# Shaping a minibinder for bacterial single-stranded DNA-binding protein

A tryptophan, with its broad double ring, stood out among the tyrosines and charged side chains on the target's strands. That target was a bacterial single-stranded DNA-binding protein, from a family that coats exposed DNA during replication and repair.

Target sequence: MSINKVILVGNLGKDPELRYTPSGVPVATFPIATSERFKDRNGQQQERTEWHNIVAWRQLAEICGKYLHKGKQVYLEGKIQTRKYQDRDGNDRYITEIVADQMQMLGSRGDEGGFSPQRGGGDYGSGRTGESRDTSGGESKKDAGYGDREEPPFNPDDDIPF

Starting minibinder, 77 residues: GLRVRVEFEEPMDERTERELMRMLRRQGIPAVRARGRNGIILYFRLSRDQSLDYLIFMLAMYAPGLLFVEAEPEAAQ

Here is the predicted structure of the unmutated complex.
């Protein structure tokens, strides 16, 4: 038939959002940034960053939610899928996502052993090292505060767009 | 920034709605929920450093069916 394969090495732009579908299937979403350098027509060095919307399912979602945090560098394989939504005039709009098949954490966690050939994965500006402990918390699911109906009704500050 | 309205085509169960609103708060996007014809409607604002595409991607993970999205620039930044 054909091939639909994506391979990325990049850094998370936000902590993953982990949730479970009504049937109990885990799903995690997070953005990954990749950057490349090139020279323009004038010989000047330029840098371009591309953002990728990642979705991971099932066990991989739980792993991503537990171990990944903003700034973490990962190797990721997956496939492209496109979703449709409509704007107010009824025109179709499209958003591209990558459904992850595999994820490997790379040496951004305080230099996890240095099998990177040099400082390949490098430190991303020290401030991210804390997250490598998965300090999201034990994300102990905070559900202690959110699981029941004590959440107040949403009360916006309300400058409703429409 | 942007002012955004998202309408969900199909109903969303109450637990999923609650999780969605909680996710928006974690993202720093306070939103107003209203009832639309078939599903809920969300009204919110995005700052310049927040990606509409990523937000729609996340919202779509909560939705059965299609999203209808309207976004327009704010005069103030």

Nobody measured binding here, so every structure and outcome is a computed prediction. Each variant made one change to the incumbent, the best binder up to that point, and was compared with it.

## 1. p.Glu70Arg

With p.Glu70Arg, predicted affinity decreased, and the starting design remained the incumbent. The change reversed a charge on the binder's fourth strand. Neither version could be placed reliably on the target, so contacts offered no explanation.

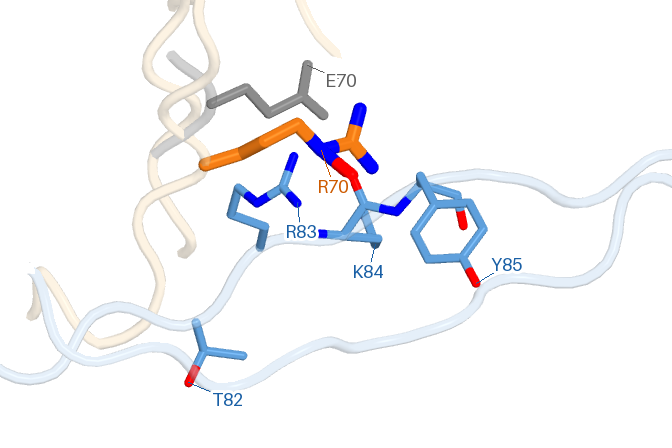
The p.Glu70Arg change near target Thr82, Arg83, Lys84 and Tyr85 (blue), with the old side chain gray, the new one orange, and the old binder overlaid on the new pose. In every panel, a dashed line is a polar contact in that particular model; the text goes by what most predictions agree on, which may be fewer bonds.

## 2. p.Glu70Asp

Predicted affinity increased greatly with p.Glu70Asp, which became the incumbent. The binder now had a well-defined placement, with Asp70 resting against target Arg88 in a salt bridge. Glutamate carries the same charge, so aspartate's shorter reach probably suited the geometry better.

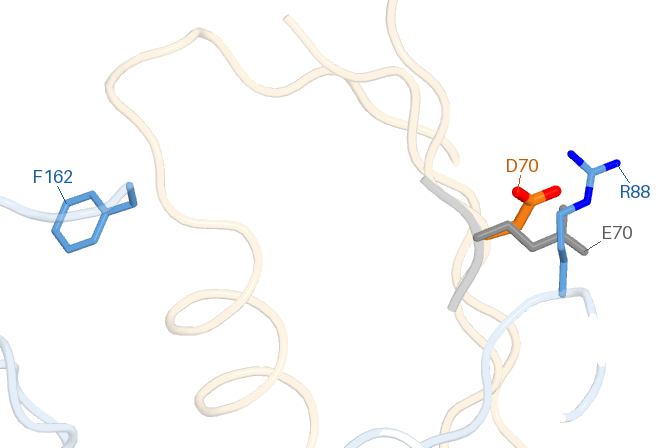
The p.Glu70Asp change beside target Arg88 and Phe162.

## 3. p.Leu66Val

The loop change p.Leu66Val left predicted affinity about level and was not kept. Leucine had lain along target Lys84, Tyr85 and Gln86, whereas valine, in a shifted pose, reached only Tyr85. Hydrophobic contact with that tyrosine may have been enough.

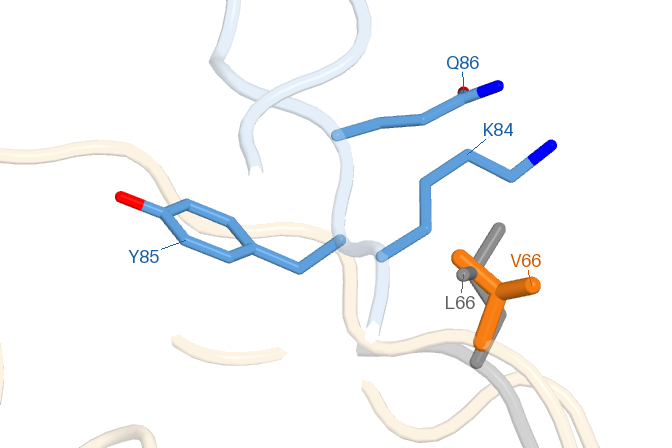
Target Lys84, Tyr85 and Gln86 around p.Leu66Val.

## 4. p.Asp49Leu

In another loop, p.Asp49Leu decreased predicted affinity and was dropped. Aspartate had grazed Phe162 at the target's tail, and leucine merely brushed neighbouring Pro161. Elsewhere, binder Ala60 lost contact with target Arg83, so the cost may have been indirect.

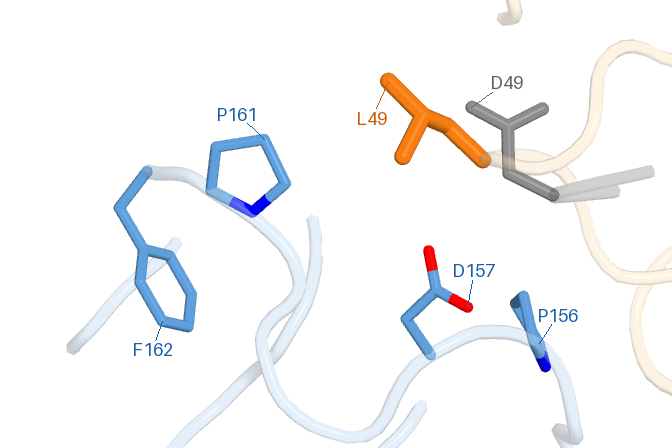
The p.Asp49Leu change with target Pro156, Asp157, Pro161 and Phe162.

## 5. p.Leu66Ala

Predicted affinity decreased with p.Leu66Ala, so leucine stayed. Alanine gave up the contacts with target Lys84, Tyr85 and Gln86, while binder Met61 traded target Val55 and Trp57 for Thr29. Since valine had been tolerated, this position seemed to need enough bulk to reach Tyr85.

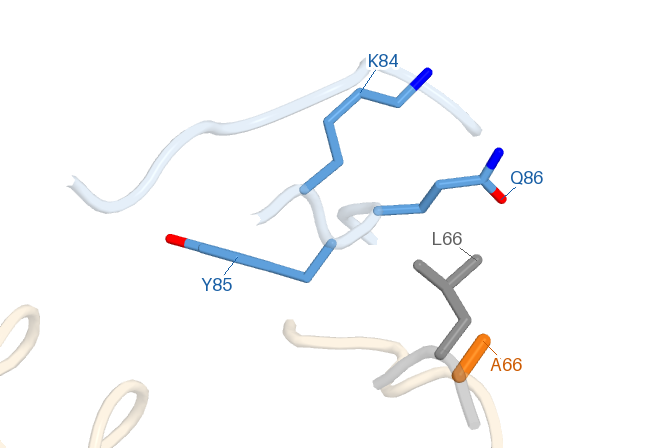
Target Lys84, Tyr85 and Gln86 around p.Leu66Ala.

## 6. p.Gln50Asp

The change p.Gln50Asp increased predicted affinity and joined Asp70 in the incumbent. The loop glutamine had leaned on target Phe162, but aspartate found no lasting partner. Meanwhile, binder Gln27 settled against target Glu17, suggesting a benefit away from the changed residue.

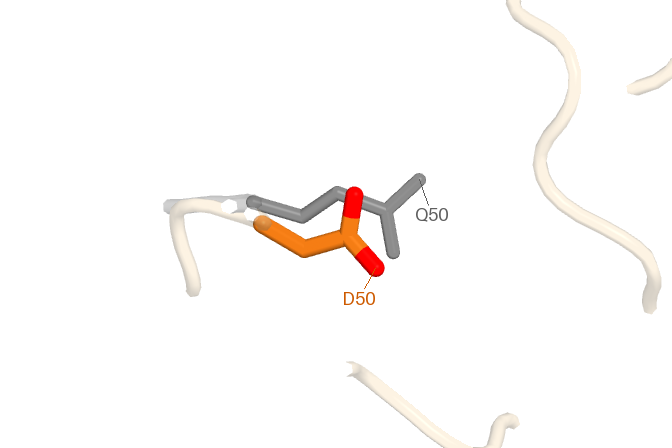
The p.Gln50Asp change, old binder overlaid on the new pose, with no target residue near enough to draw.

## 7. p.Arg15Glu

A large decrease in predicted affinity followed p.Arg15Glu, which was discarded. Neither residue at this first-helix position held a steady target contact. However, the binder moved and its Glu19 lost a salt bridge to target Arg19, perhaps because the charge reversal disturbed the helix's electrostatics.

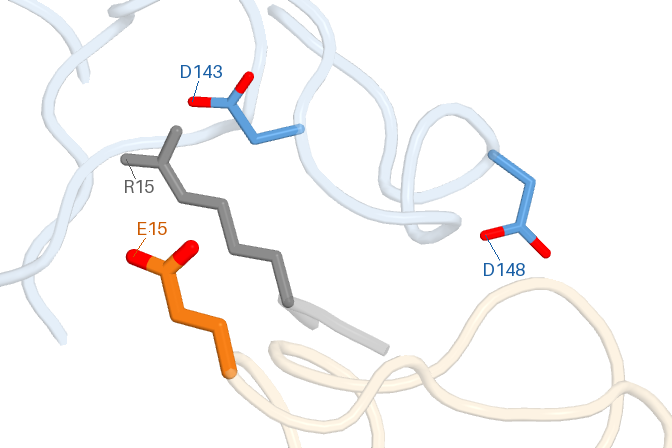
The p.Arg15Glu change near target Asp143 and Asp148.

## 8. p.Arg22Lys

Predicted affinity hardly moved with p.Arg22Lys, and the incumbent stood. This first-helix arginine had only skimmed target Asp148, and lysine made no persistent contact. With the positive charge preserved, there was apparently little to lose.

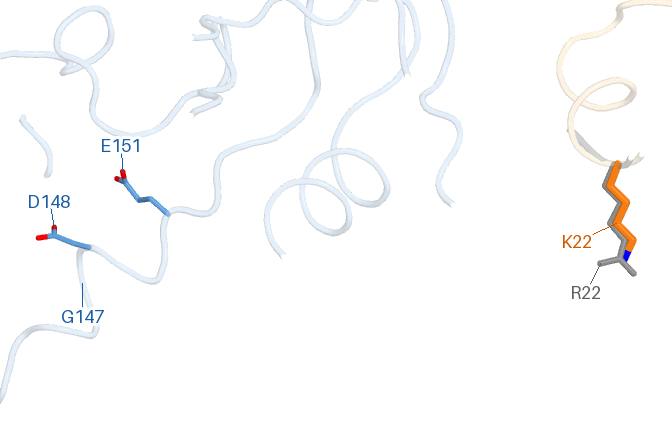
Target Gly147, Asp148 and Glu151 near p.Arg22Lys.

## 9. p.Arg25Met

The first-helix change p.Arg25Met sharply decreased predicted affinity and was set aside. Neutral methionine could not replace arginine's salt bridge to target Glu151. As the pose changed, binder Glu19 and Glu72 lost bridges to target Arg19 and Arg88, respectively, and binder Gln27 no longer nestled against target Glu17.

Binder Arg5 also approached the like-charged target Arg88. Together, these costs seemed to outweigh new hydrogen bonds from binder Tyr54 to the target backbone at Thr29 and Phe30.

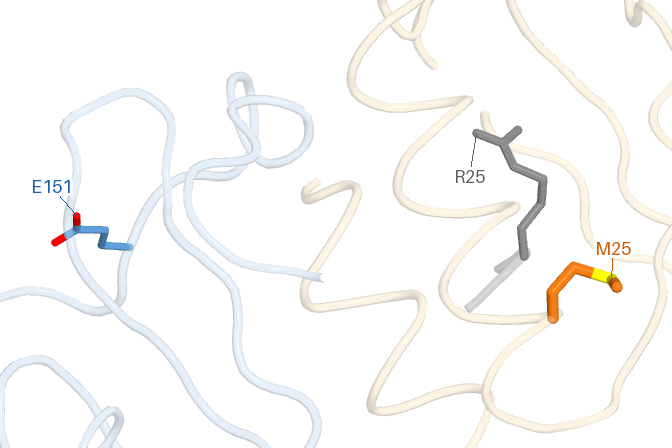
The p.Arg25Met change beside target Glu151.

## 10. p.Tyr62Glu

With p.Tyr62Glu, predicted affinity decreased steeply, so tyrosine was retained. It had rested against target Arg19 from the binder's second helix, and the variant had no dependable placement at all. Although glutamate can pair with arginine, a broad aromatic surface appeared to matter more here.

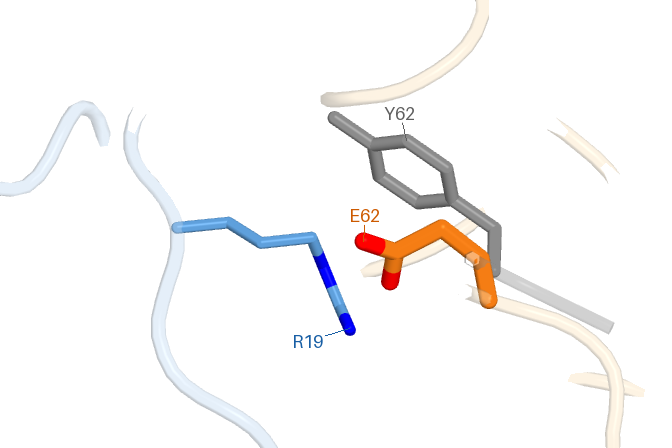
The p.Tyr62Glu change beside target Arg19, with the variant overlaid on the earlier pose.

## 11. p.Gln27Asn

Predicted affinity decreased greatly with p.Gln27Asn, and the incumbent held. The shorter first-helix amide still hydrogen-bonded to target Glu17 but lost glutamine's packing against it. The binder moved, and its Tyr54 gained hydrogen bonds to the backbone of target Thr29 and Phe30. Glutamine's extra length probably allowed a closer overall fit.

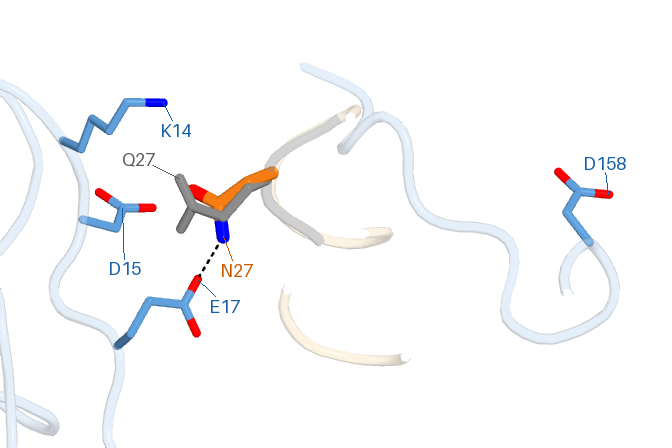
Target Lys14, Asp15, Glu17 and Asp158 around p.Gln27Asn.

## 12. p.Met61Trp

On the second helix, p.Met61Trp brought a large decrease in predicted affinity and was rejected. Methionine had touched target Thr29 and Trp57, with its backbone hydrogen-bonded to Arg19. Tryptophan kept these contacts, reached target Val27, Val55, Arg83 and Glu97, and hydrogen-bonded to the last.

Yet the binder shifted, and its Glu19 lost the salt bridge to target Arg19. The rigid ring may have won local contacts at the expense of the wider interface.

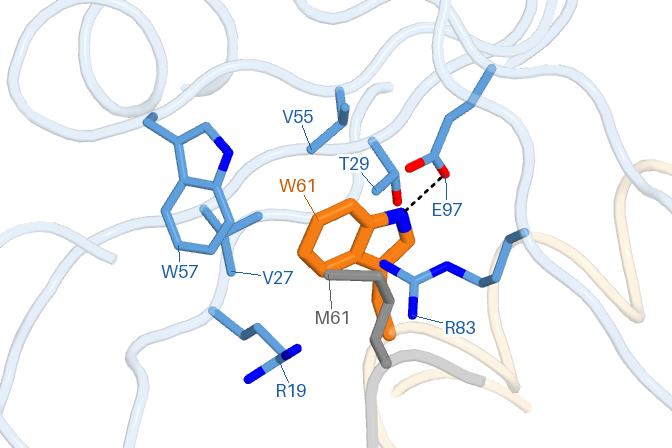
The p.Met61Trp change among target Arg19, Val27, Thr29, Val55, Trp57, Arg83 and Glu97.

## 13. p.Ala60Met

Next door, p.Ala60Met increased predicted affinity and was carried forward with Asp50 and Asp70. Alanine had reached only target Arg83, whereas methionine also covered Lys84, Tyr85 and Ile95. Its flexible chain plausibly filled space that alanine had left open. In the adjusted pose, binder Tyr54 hydrogen-bonded to the backbone of target Phe30, and binder Phe57 met target Ile95.

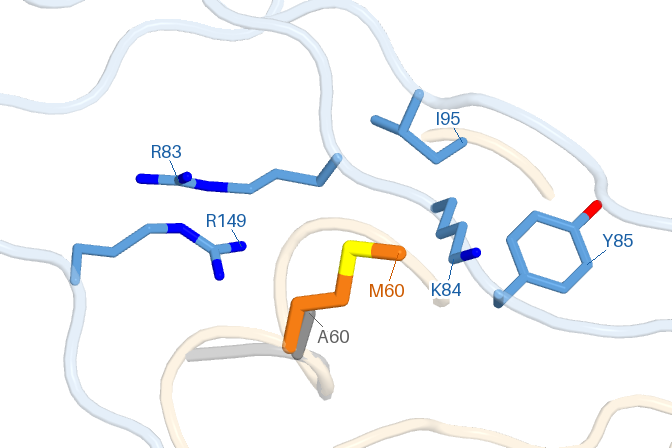
The p.Ala60Met change among target Arg83, Lys84, Tyr85 and Ile95, old binder overlaid on the new pose.

## 14. p.Gly65Glu

Predicted affinity decreased sharply with p.Gly65Glu, so glycine stayed. The pose moved, but neither residue steadily touched the target, leaving the result unexplained by contacts. The loop may have needed glycine's unusual backbone freedom.

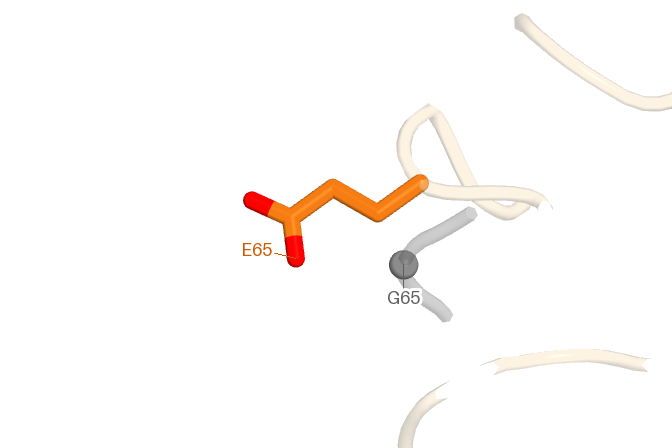
The p.Gly65Glu change, with no target residue near enough to draw.

## 15. p.Met23His

The change p.Met23His decreased predicted affinity and was not adopted. Methionine had pressed against target Glu17 from the first helix, while histidine only grazed Glu17, Leu18 and Arg19. The binder shifted, and its Tyr54 lost the hydrogen bond to target Phe30's backbone. A polar ring probably conformed less well than a pliable chain.

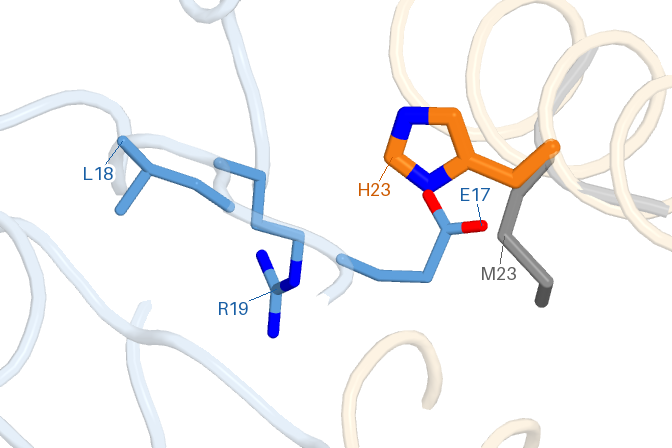
The p.Met23His change beside target Glu17, Leu18 and Arg19, old binder overlaid on the new pose.

## 16. p.Phe57Arg

A steep decrease in predicted affinity ruled out p.Phe57Arg. From the second helix, phenylalanine had contacted target Thr29, Asn53, Ile54, Ile95 and Glu97. Arginine lay against target Val55 and Glu97, forming a salt bridge with the latter, but came close to positively charged Arg83.

In the altered pose, binder Asp53 and Tyr54 lost their respective hydrogen bonds to target Asn53 and the Phe30 backbone. The new bridge apparently could not offset repulsion and lost aromatic packing.

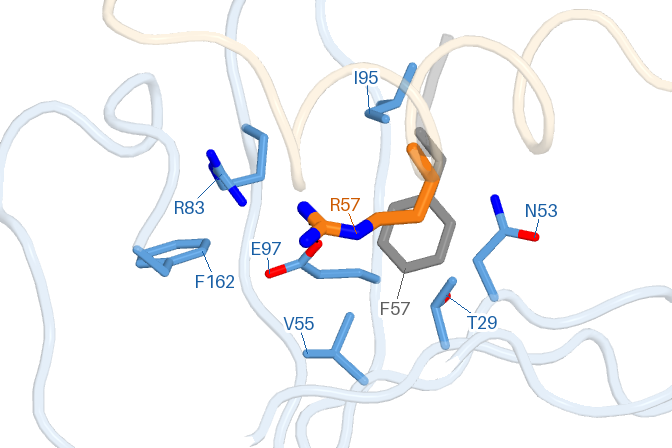
The p.Phe57Arg change among target Thr29, Asn53, Val55, Arg83, Ile95 and Glu97.

## 17. p.Asp53Glu

Predicted affinity was essentially unchanged by p.Asp53Glu, which was not kept. Either acid could hydrogen-bond from the second helix to target Asn53. That preserved bond may explain the tolerance, although the binder moved and its Phe57 parted from target Ile95.

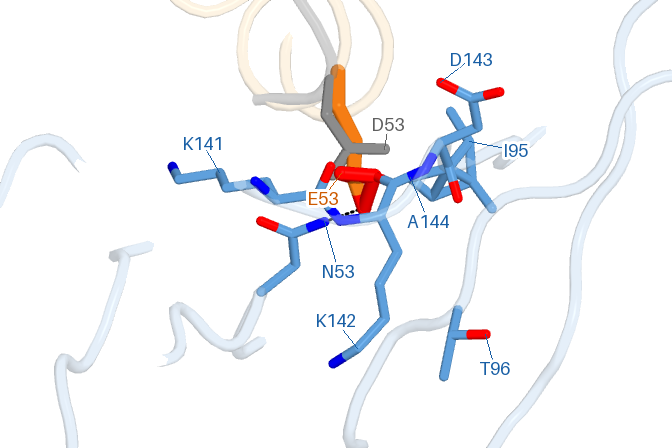
The p.Asp53Glu change with nearby target residues, including Asn53, Ile95 and Thr96.

## 18. p.Arg26Phe

With p.Arg26Phe, predicted affinity decreased greatly, leaving the incumbent in place. Arginine had formed a salt bridge from the first helix to target Glu17. Phenylalanine found no stable contact and the pose changed, suggesting that the charge pair had helped anchor this helix.

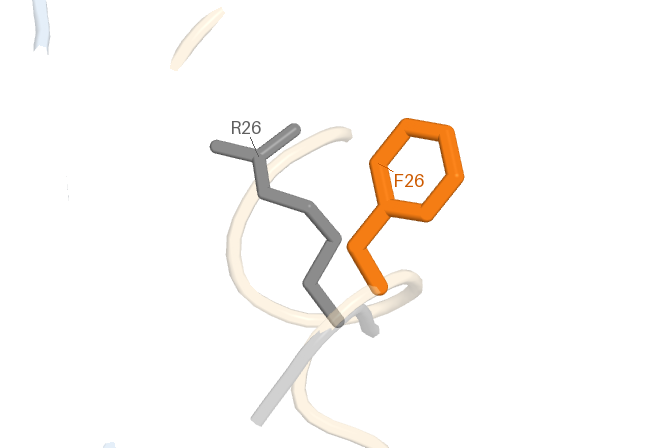
The p.Arg26Phe change, old binder overlaid on the new pose, with no target residue near enough to draw.

## 19. p.Asp13Asn

The loop change p.Asp13Asn left predicted affinity much as before and was not carried forward. Although the binder moved, neither side chain consistently engaged the target, so this charge seemed dispensable.

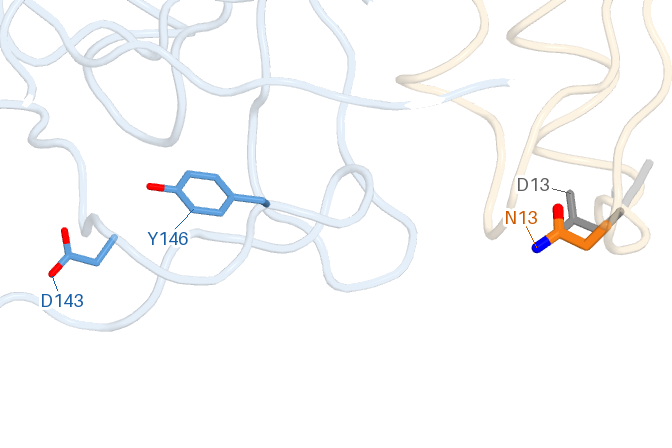
Target Asp143 and Tyr146 near p.Asp13Asn.

## What this target wants from a binder

The best design combined p.Gln50Asp, p.Ala60Met and p.Glu70Asp. It had a confidently modelled interface and far higher predicted affinity than the start.

Final sequence: GLRVRVEFEEPMDERTERELMRMLRRQGIPAVRARGRNGIILYFRLSRDDSLDYLIFMLMMYAPGLLFVDAEPEAAQ

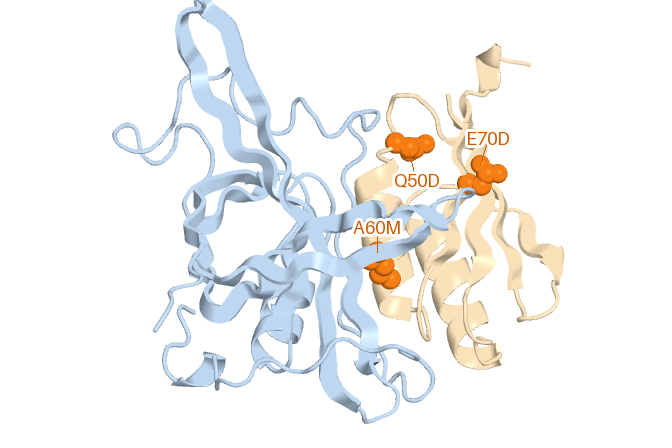
The final complex, target pale blue and binder pale orange, with the changed side chains Asp50, Met60 and Asp70 as orange spheres.

The predictions favored a largely hydrophobic second helix lying across the target's strands. Its aromatic Phe57 sat by target Ile54 and Ile95, flexible Met60 and Met61 reached target Tyr85 and Trp57, respectively, and Tyr62 met target Arg19. Polar contacts came from binder Tyr54 to the target backbone and from either acid at binder position 53 to target Asn53.

On the first helix, they favored pliable Met23, positive Arg26 and the long amide of Gln27 around target Glu17. Further along the binder, leucine or valine at position 66 reached target Tyr85, Leu67 and Val69 paired backbone to backbone with the target's Gln86 to Arg88 stretch, and the short acid Asp70 bridged to target Arg88. Binder Asp50 was preferred despite lacking a steady contact.

The predictions argued against removing the binder's charge at Arg25 or Arg26, replacing its interface aromatics with charged residues, shortening Gln27, or placing histidine at 23, tryptophan at 61 or alanine at 66. They also disfavored leucine at 49 and glutamate at 15 or 65, even though those positions had little or no target contact.